The target is a ketoreductase (KR) domain-containing protein from Eurotiomycetidae, possibly a single domain of it.

Target sequence: MGGTEDGRKSVLITGCSPGGIGNSLAREFHRNGLRVFATARDAKTIEDLASIGVETLSLTVDDEKSVRQCFEDIKGKLGEKGLDYLVNNA

Starting binder: MTPIEIVEKALRAYLNKEGFSKKVKSVIINLSKYRKKREKSAKKLVKKIFSLGKKGDKPFVINIIE

Co-folded model of the target and the binder:
């Protein structure tokens, strides 16, 4: 494949609904060149972030199964690199 | 248990399974110092996070409280 290996540092941010600090943090980390995984209870509510290239996931932070599934999804996307930052904002 | 605690507990359990949990670094940032416009606050927060996380193990965990 012709792609460059992804060398970006990564960040997962909880609570990214529009109008909150999490949404602004997602945009700012993205502007700084990080691979951003932005979350909300329903990822459909953060399509604004998806439209600029932020990766979006659904996450219900008070549901352990949802949190575990989210980490498994992130692991699948990052492979051996692992997550660099976690912003607990929800 | 607060949502922040639930997420951090799940992260530590997951990383413990992978052998990394004993060096996970966690900090708390209080939003009361960042009551200005969200874009300006986000820029300051990202700079602070980069500064705090430069010397830590990954993932570097930032718990935002009000």
């Amino acid at each position: 494949m012709g792609g460059t290996e992804d060398g970006r540092k990564s960040v997962l941010i909880t609570g990214c609904s529009p109008g909150g600090i999490g949404n602004s943090l997602a945009r700012e980390f993205h502007r700084n060149g990080l691979r951003v995984f932005a979350t909300a209870r329903d990822a459909k509510t953060i399509e604004d972030l998806a439209s600029i290239g932020v990766e979006t996931l659904s996450l219900t932070v008070d549901d352990e199964k949802s949190v575990r599934q989210c980490f498994e999804d992130i692991k699948g996307k990052l492979g051996e690199k692992g997550l660099d930052y976690l912003v607990n904002n929800a | 248990m607060t949502p922040i605690e639930i997420v951090e507990k799940a992260l530590r359990a997951y990383l413990n399974k992978e052998g990394f949990s004993k060096k996970v670094k966690s900090v708390i940032i209080n939003l009361s110092k960042y009551r200005k416009k969200r874009e300006k606050s986000a820029k300051k927060l990202v700079k602070k996070i980069f500064s705090l996380g430069k010397k830590g193990d990954k993932p570097f965990v930032i718990n935002i409280i009000e």

All structures and binding effects described here are computed, and none has been measured.

Q: What would you expect from applying R38I/F50Y/F60D to the starting binder, our first incumbent (the best design so far)?

A: Expect far weaker binding, so the incumbent stays. The design cannot be placed reliably on the target. In the incumbent's second helix, R38 hydrogen-bonds to the backbone of target G19, and F50 rests against target F29, N32, L34 and Y85. Binder F60, in a strand, pairs its backbone with target D84 and L86 and lies against Y85. Isoleucine cannot supply arginine's hydrogen bond, and aspartate puts a like charge near target D84, though neither effect is isolated.

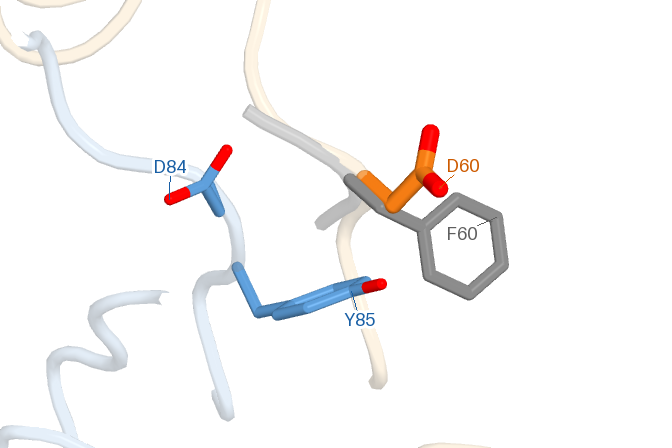
F60D near target D84 and Y85, with the old side chain gray, the new one orange and target residues blue. The close-ups each come from a single predicted structure, whose polar contacts are dashed; some don't hold up in repeat predictions, and the text doesn't count them.

Q: Should the N16V design bind the target worse than the incumbent?

A: No, it is predicted to bind better, and it becomes the incumbent. Neither asparagine nor valine at this position in the first helix makes lasting contact with the target. Elsewhere, binder K58 gains contact with target G82, while binder N63 stops packing against target N88. These small shifts do not explain the gain.

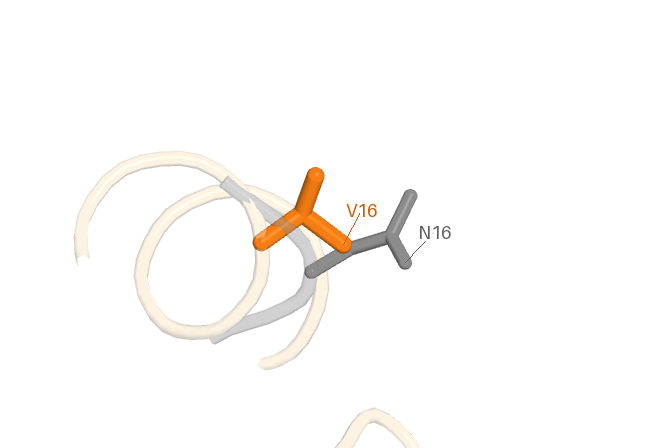
N16V, with no target residue close enough to be drawn.

Q: Is predicted binding better after K58T/P59Y/V61W, or not?

A: It is far worse, and the edits are dropped. In the binder's loop, K58 forms a salt bridge with target D84 and a hydrogen bond to the backbone of target K81. Short, uncharged threonine does neither. Binder Y59 keeps proline's contact with target L83 but loses Y85, while W61 meets target L86 as valine does. Losing the lysine is a plausible cause, but the other edits may contribute.

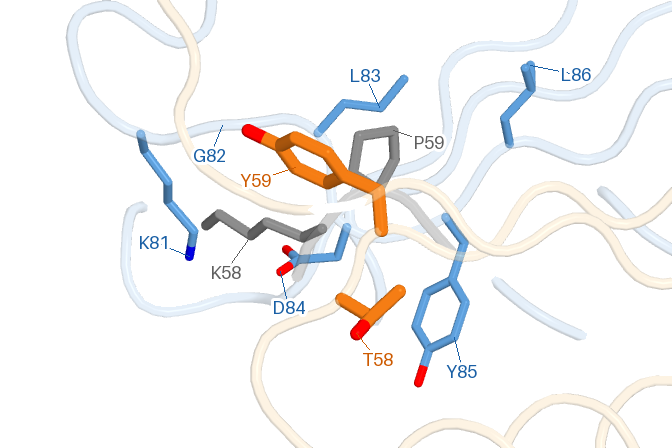
P59Y and K58T beside target K81 through L86.

Q: Does the V7E/F20M/I62K design hold onto the target as well as the incumbent?

A: No, its predicted hold is far weaker, and it is set aside. No dependable binding arrangement emerges. Binder V7, in the first helix, sits against target V61, V67 and N88, a largely nonpolar site where glutamate's charge is probably costly. Binder I62 pairs with the target's strand and touches V87, so lysine brings another charge to a greasy surface. Binder F20 only grazes target E80 to begin with.

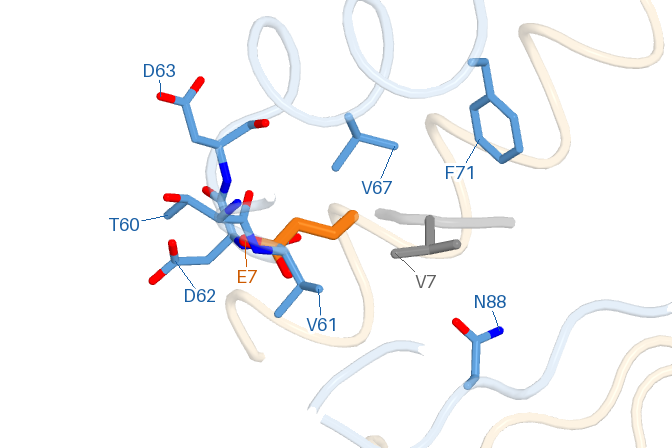
V7E laid onto the earlier design's pose, among target V61, D62, V67, F71 and N88.

Q: Is E8Q/I49M/I64L favourable or unfavourable for binding?

A: Favourable, by prediction, and these edits join N16V in the new incumbent. In the second helix, binder I49 touches target F29 and Y85, whereas methionine reaches L25, F29 and V87. Its longer, flexible side chain may fit this hydrophobic patch better. Binder L64 keeps the backbone pairing with target N88 and contact with V87 and N89. Binder Q8 loses glutamate's faint touch on target N88, and binder V7 and I62 give up packing on target N88 and V87, respectively. No single edit can claim the credit.

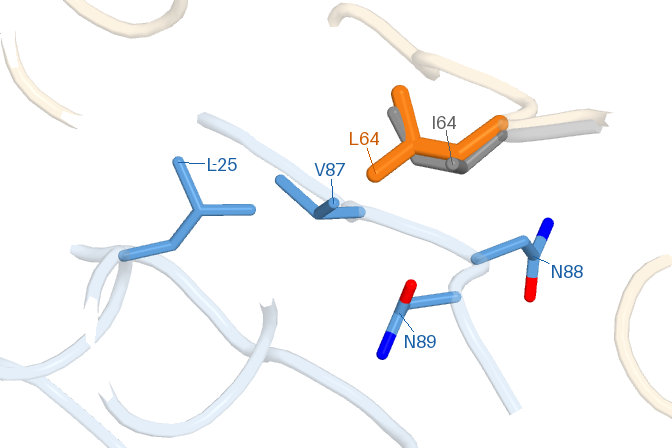
I64L with target L25, V87, N88 and N89.

Q: What would you expect if V7T/E39A/S41A were applied to the incumbent?

A: Expect much weaker binding, so the incumbent stands. Binder V7 now nestles against target V61, V67 and F71, but threonine only skims them, and binder I6 loses target V67. Threonine has nearly valine's shape, with a hydroxyl replacing a methyl, which suggests that polarity is unwelcome here. Binder positions 39 and 41 merely brush target S24 and I21 before and after, although their edits could still matter.

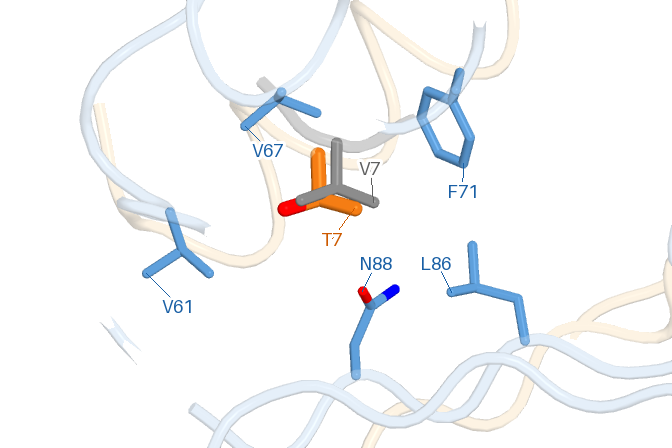
V7T with target V61, V67, F71, L86 and N88.

Q: Should the G19L design bind worse than the incumbent?

A: Yes, far worse in the prediction, and it is not kept. Binder G19, in the loop after the first helix, has no stable target contact, and leucine only grazes target K75. Binder F20 gains target L83, but at the helix's far end P3 loses target V61, and I6 loses target D62 and E64. Glycine allows backbone angles that leucine disfavours, so the loop may need it to seat the helix.

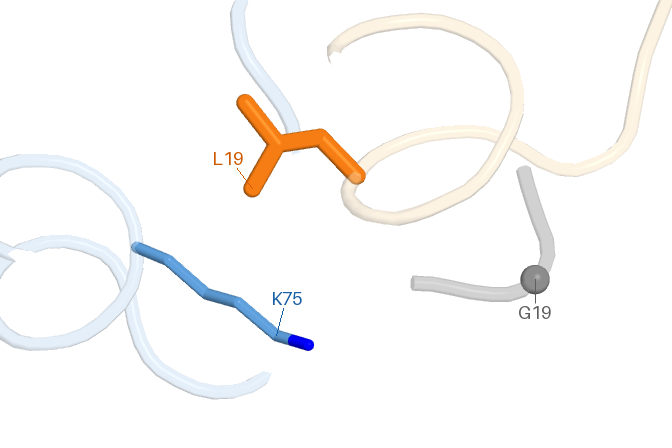
G19L near target K75, with the old binder laid onto the new pose.

Q: Is binding expected to be better after A42V/K43I/L45Q, or not?

A: Not better: it is predicted to be far worse, and the edits are discarded. The design finds no convincing position on the target. In the incumbent's second helix, A42 fits against target S24 and L25, K43 forms a salt bridge with target E28, and L45 covers target I21 and L25. The edits add bulk, remove a charge pair and make a hydrophobic contact polar, and any of these could be responsible.

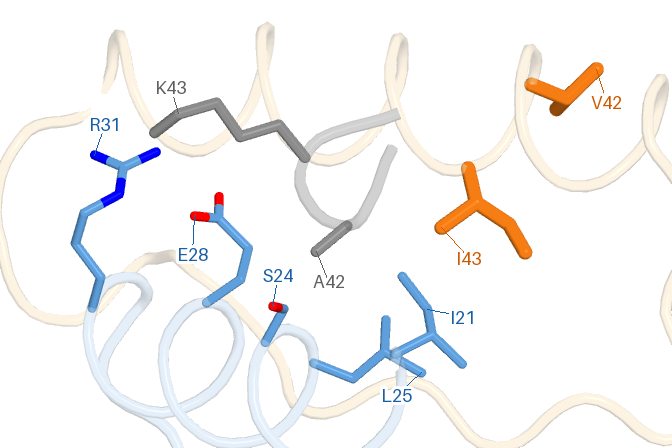
A42V and K43I laid onto the earlier design's pose, beside target I21, S24, L25, E28 and R31.

Q: Does the A10P/Y14E/R38P design hold on as well as the incumbent?

A: No, it is predicted to hold on less well, so the incumbent remains. Binder A10 lies against target V67, R68 and F71, contacts that proline loses. At binder position 14, glutamate trades tyrosine's packing on target F71 and K75 for contact with V67 and a salt bridge with R68. Binder P38 keeps target I21 but loses arginine's hydrogen bond to target G19. Prolines can distort both helices, and the new salt bridge apparently does not make up for the losses.

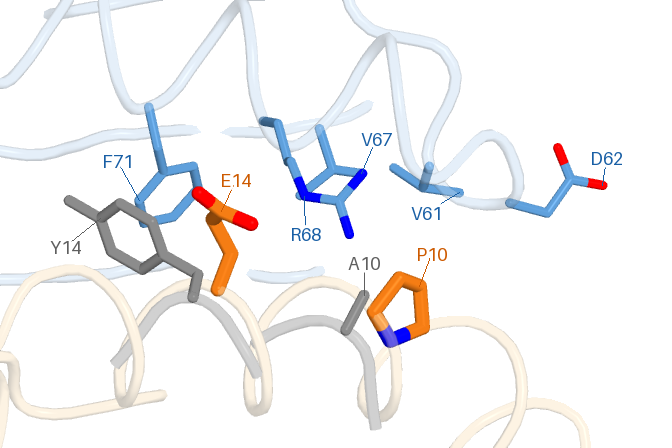
Y14E and A10P with target V61, D62, V67, R68 and F71, the old binder laid onto the new pose.

Q: Is V7A/Y14E/R38T favourable or unfavourable for binding?

A: Strongly unfavourable, as computed, and it is not carried forward. Binder A7 retains target V61 but loses V67 and F71, suggesting that this site needs size as well as nonpolar character. Binder E14 touches target F71 and forms no salt bridge this time. Binder T38 lacks the hydrogen bond to target G19 and only brushes I21 and S24. Binder Q8 and L15 gain contacts while P3 and I6 lose some, as though the first helix has shifted.

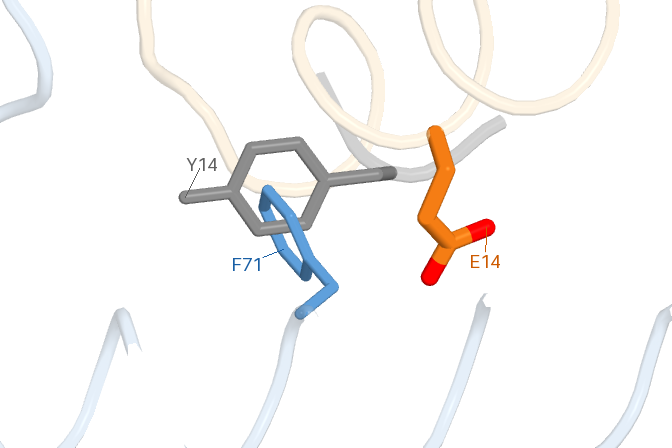
Y14E beside target F71, with the old binder laid onto the new pose.

Q: What would you expect from L45F?

A: Expect far weaker binding, leaving the incumbent in place. Binder L45 fits against target I21 and L25, but with phenylalanine the predicted complex becomes uncertain. Both side chains are hydrophobic, so the likely problem is shape: a rigid ring may not fit between the helices where leucine does.

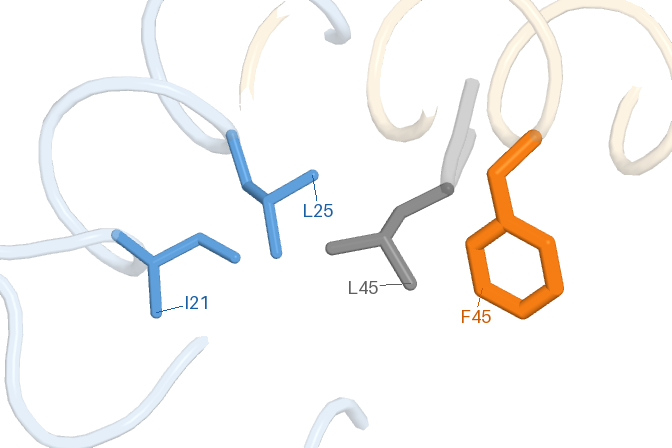
L45F beside target I21 and L25.

Q: Should the design with A10P alone bind worse than the incumbent?

A: Yes, it is predicted to bind worse, and it is dropped. Proline touches target E64 instead of alanine's partners V67, R68 and F71. Binder P59 gains target L86, but P3 loses target V61, and I6 loses target E64 and V67. Proline lacks the backbone NH that a helix uses for hydrogen bonding, so it probably disturbs the first helix. It may also account for part of the loss with A10P/Y14E/R38P.

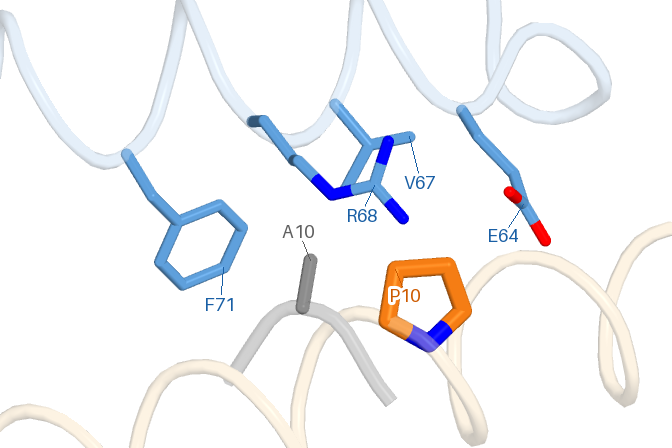
A10P with target E64, V67, R68 and F71.

Q: Is modelled binding better after K9L, or not?

A: It is much worse, so lysine stays. Binder K9, in the first helix, forms a salt bridge with target E64, whereas leucine makes no persistent contact. Binder L11 gains target L86, but I6 loses target E64, and both I6 and V7 lose target V67. The charge pair may help hold the neighbouring hydrophobic residues in place.

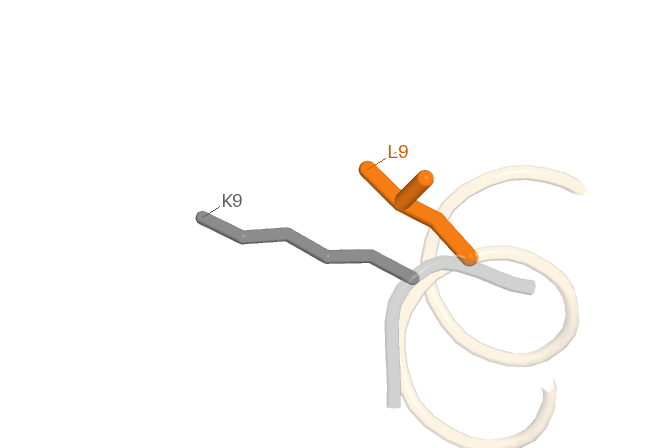
K9L with the old binder laid onto the new pose and no target residue close enough to be drawn.

Q: Does the F50V design hold onto the target as well as the incumbent?

A: Yes, about as well by prediction, though with no clear gain the incumbent keeps F50. Valine gives up the ring's packing against target F29, N32, L34 and Y85. In exchange, a backbone hydrogen bond links it to target Y85, and binder E39 gains a hydrogen bond to target S24. These may offset the loss, and the large ring appears dispensable.

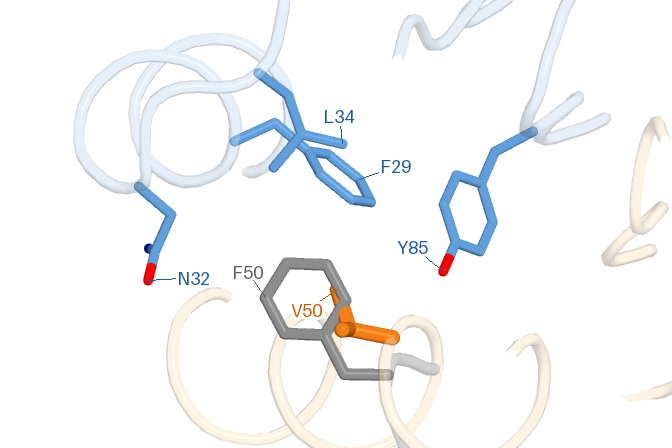
F50V with target F29, N32, L34 and Y85.

Q: Is F20Y/M49Q/N63S favourable or unfavourable for binding?

A: Very unfavourable in the prediction, and the incumbent stays. The design has no trustworthy placement on the target. Binder M49 sits among target L25, F29 and V87, where glutamine offers similar length but a polar tip that probably suits the patch poorly. Serine may be too short to replace binder N63's hydrogen bond to target N88, and tyrosine adds a hydroxyl where binder F20 meets target K81 and G82. Their separate effects are unknown.

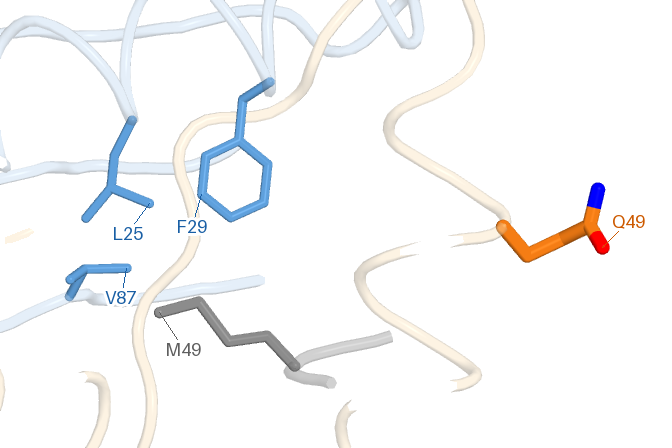
M49Q laid onto the earlier design's pose, among target L25, F29 and V87.

Q: What would you expect if K9P/P59L/F60R were applied?

A: Expect much weaker binding, so the edits are left behind. Binder P9 loses the salt bridge with target E64, and binder P3, I6 and V7 shed contacts too. The strand region looks largely intact: binder L59 keeps target L83 and Y85 and adds D84, while R60 preserves the backbone pairing and the contact with target Y85. Together with K9L, this points toward position 9, without clearing the other edits.

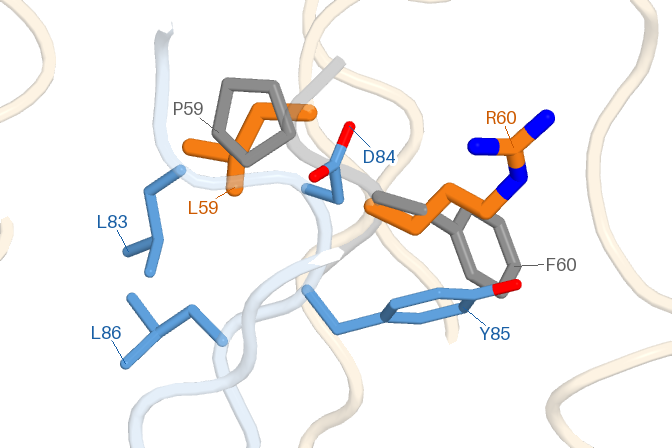
P59L and F60R beside target L83, D84, Y85 and L86.

Q: Should the A10Y/K17Y/A42Y design bind worse than the incumbent?

A: Yes, far worse as modelled, and it is not kept. How it would sit on the target is unresolved. Binder A10 and A42 each face a target helix, around V67 and L25 respectively, and probably leave little room for tyrosine. Replacing binder K17 also removes a salt bridge with target E72, although it relieves a like-charge approach to target K75.

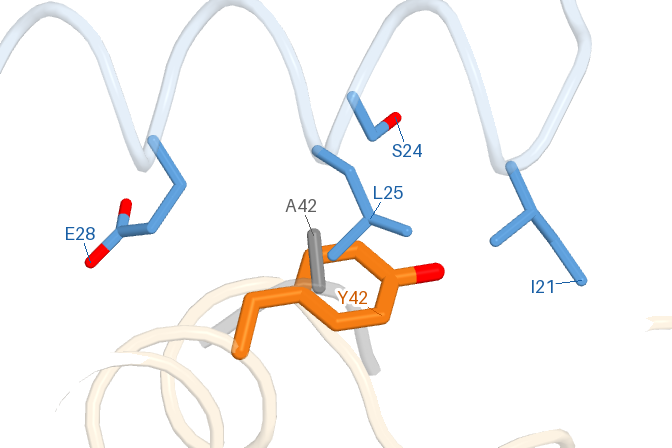
A42Y with target I21, S24, L25 and E28.

Q: Is predicted binding better after K17Y/F50Y/I62Y, or not?

A: It is far worse, and the incumbent is unchanged. The binder shifts on the target. Its Y17 loses the salt bridge with target E72, Y50 only grazes target L34, and Y62 no longer pairs with target L86 and N88. That pairing uses backbone atoms, so its loss suggests a displaced strand. Since valine is tolerated at position 50, lost ring packing alone seems an unlikely explanation.

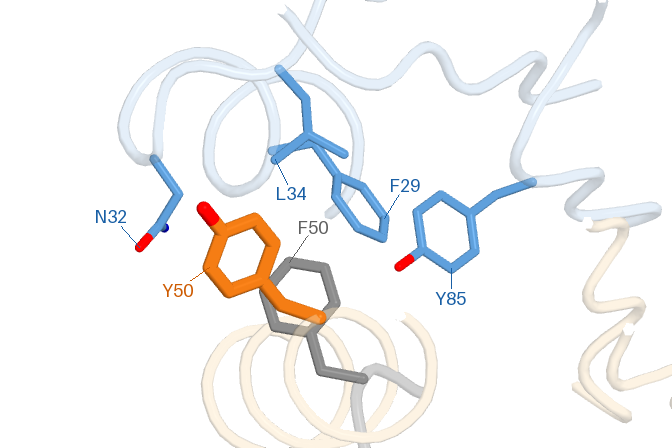
F50Y with target F29, N32, L34 and Y85.

The best design overall carries E8Q/N16V/I49M/I64L. It is predicted to bind far better than the starting binder, with a confidently modelled interface.

Final binder: MTPIEIVQKALRAYLVKEGFSKKVKSVIINLSKYRKKREKSAKKLVKKMFSLGKKGDKPFVINLIE

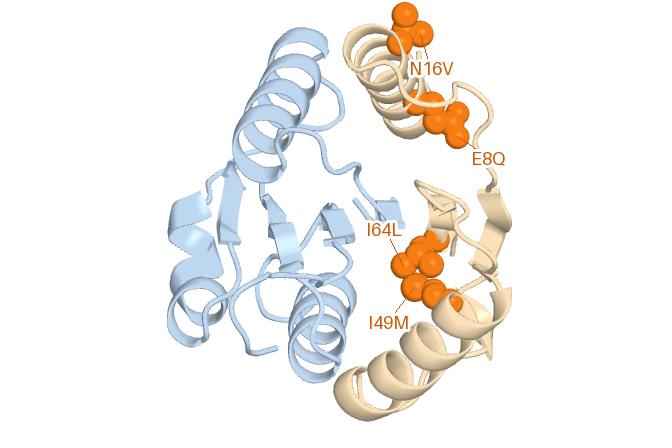
The final complex, with the target pale blue, the binder pale orange and side chains that differ from the start as orange spheres.

For this target, the predictions favour two helices and a strand that pairs with the target's backbone at D84, L86 and N88 through binder positions 60, 62 and 64. In the first helix, they favour nonpolar V7 and small A10 against target V67 and F71, with K9 pairing with target E64 and glycine at binder position 19 in the following loop. In the second, they favour small A42, aliphatic L45 and flexible, hydrophobic M49 along target I21, L25, F29 and V87. Binder position 50 accepts phenylalanine or valine, and V16 helps for reasons the contacts do not reveal.

The predictions also favour keeping binder Y14 against target F71 and K75, R38 at the backbone of target G19, and K17, K43 and K58 opposite target E72, E28 and D84. That evidence, like the evidence for positions 7, 42 and 49, comes only from combined edits. The changes to avoid are polar groups in the hydrophobic patches, rings at binder positions 10, 42 and 45, prolines within the helices, and the loss of binder K9 or G19.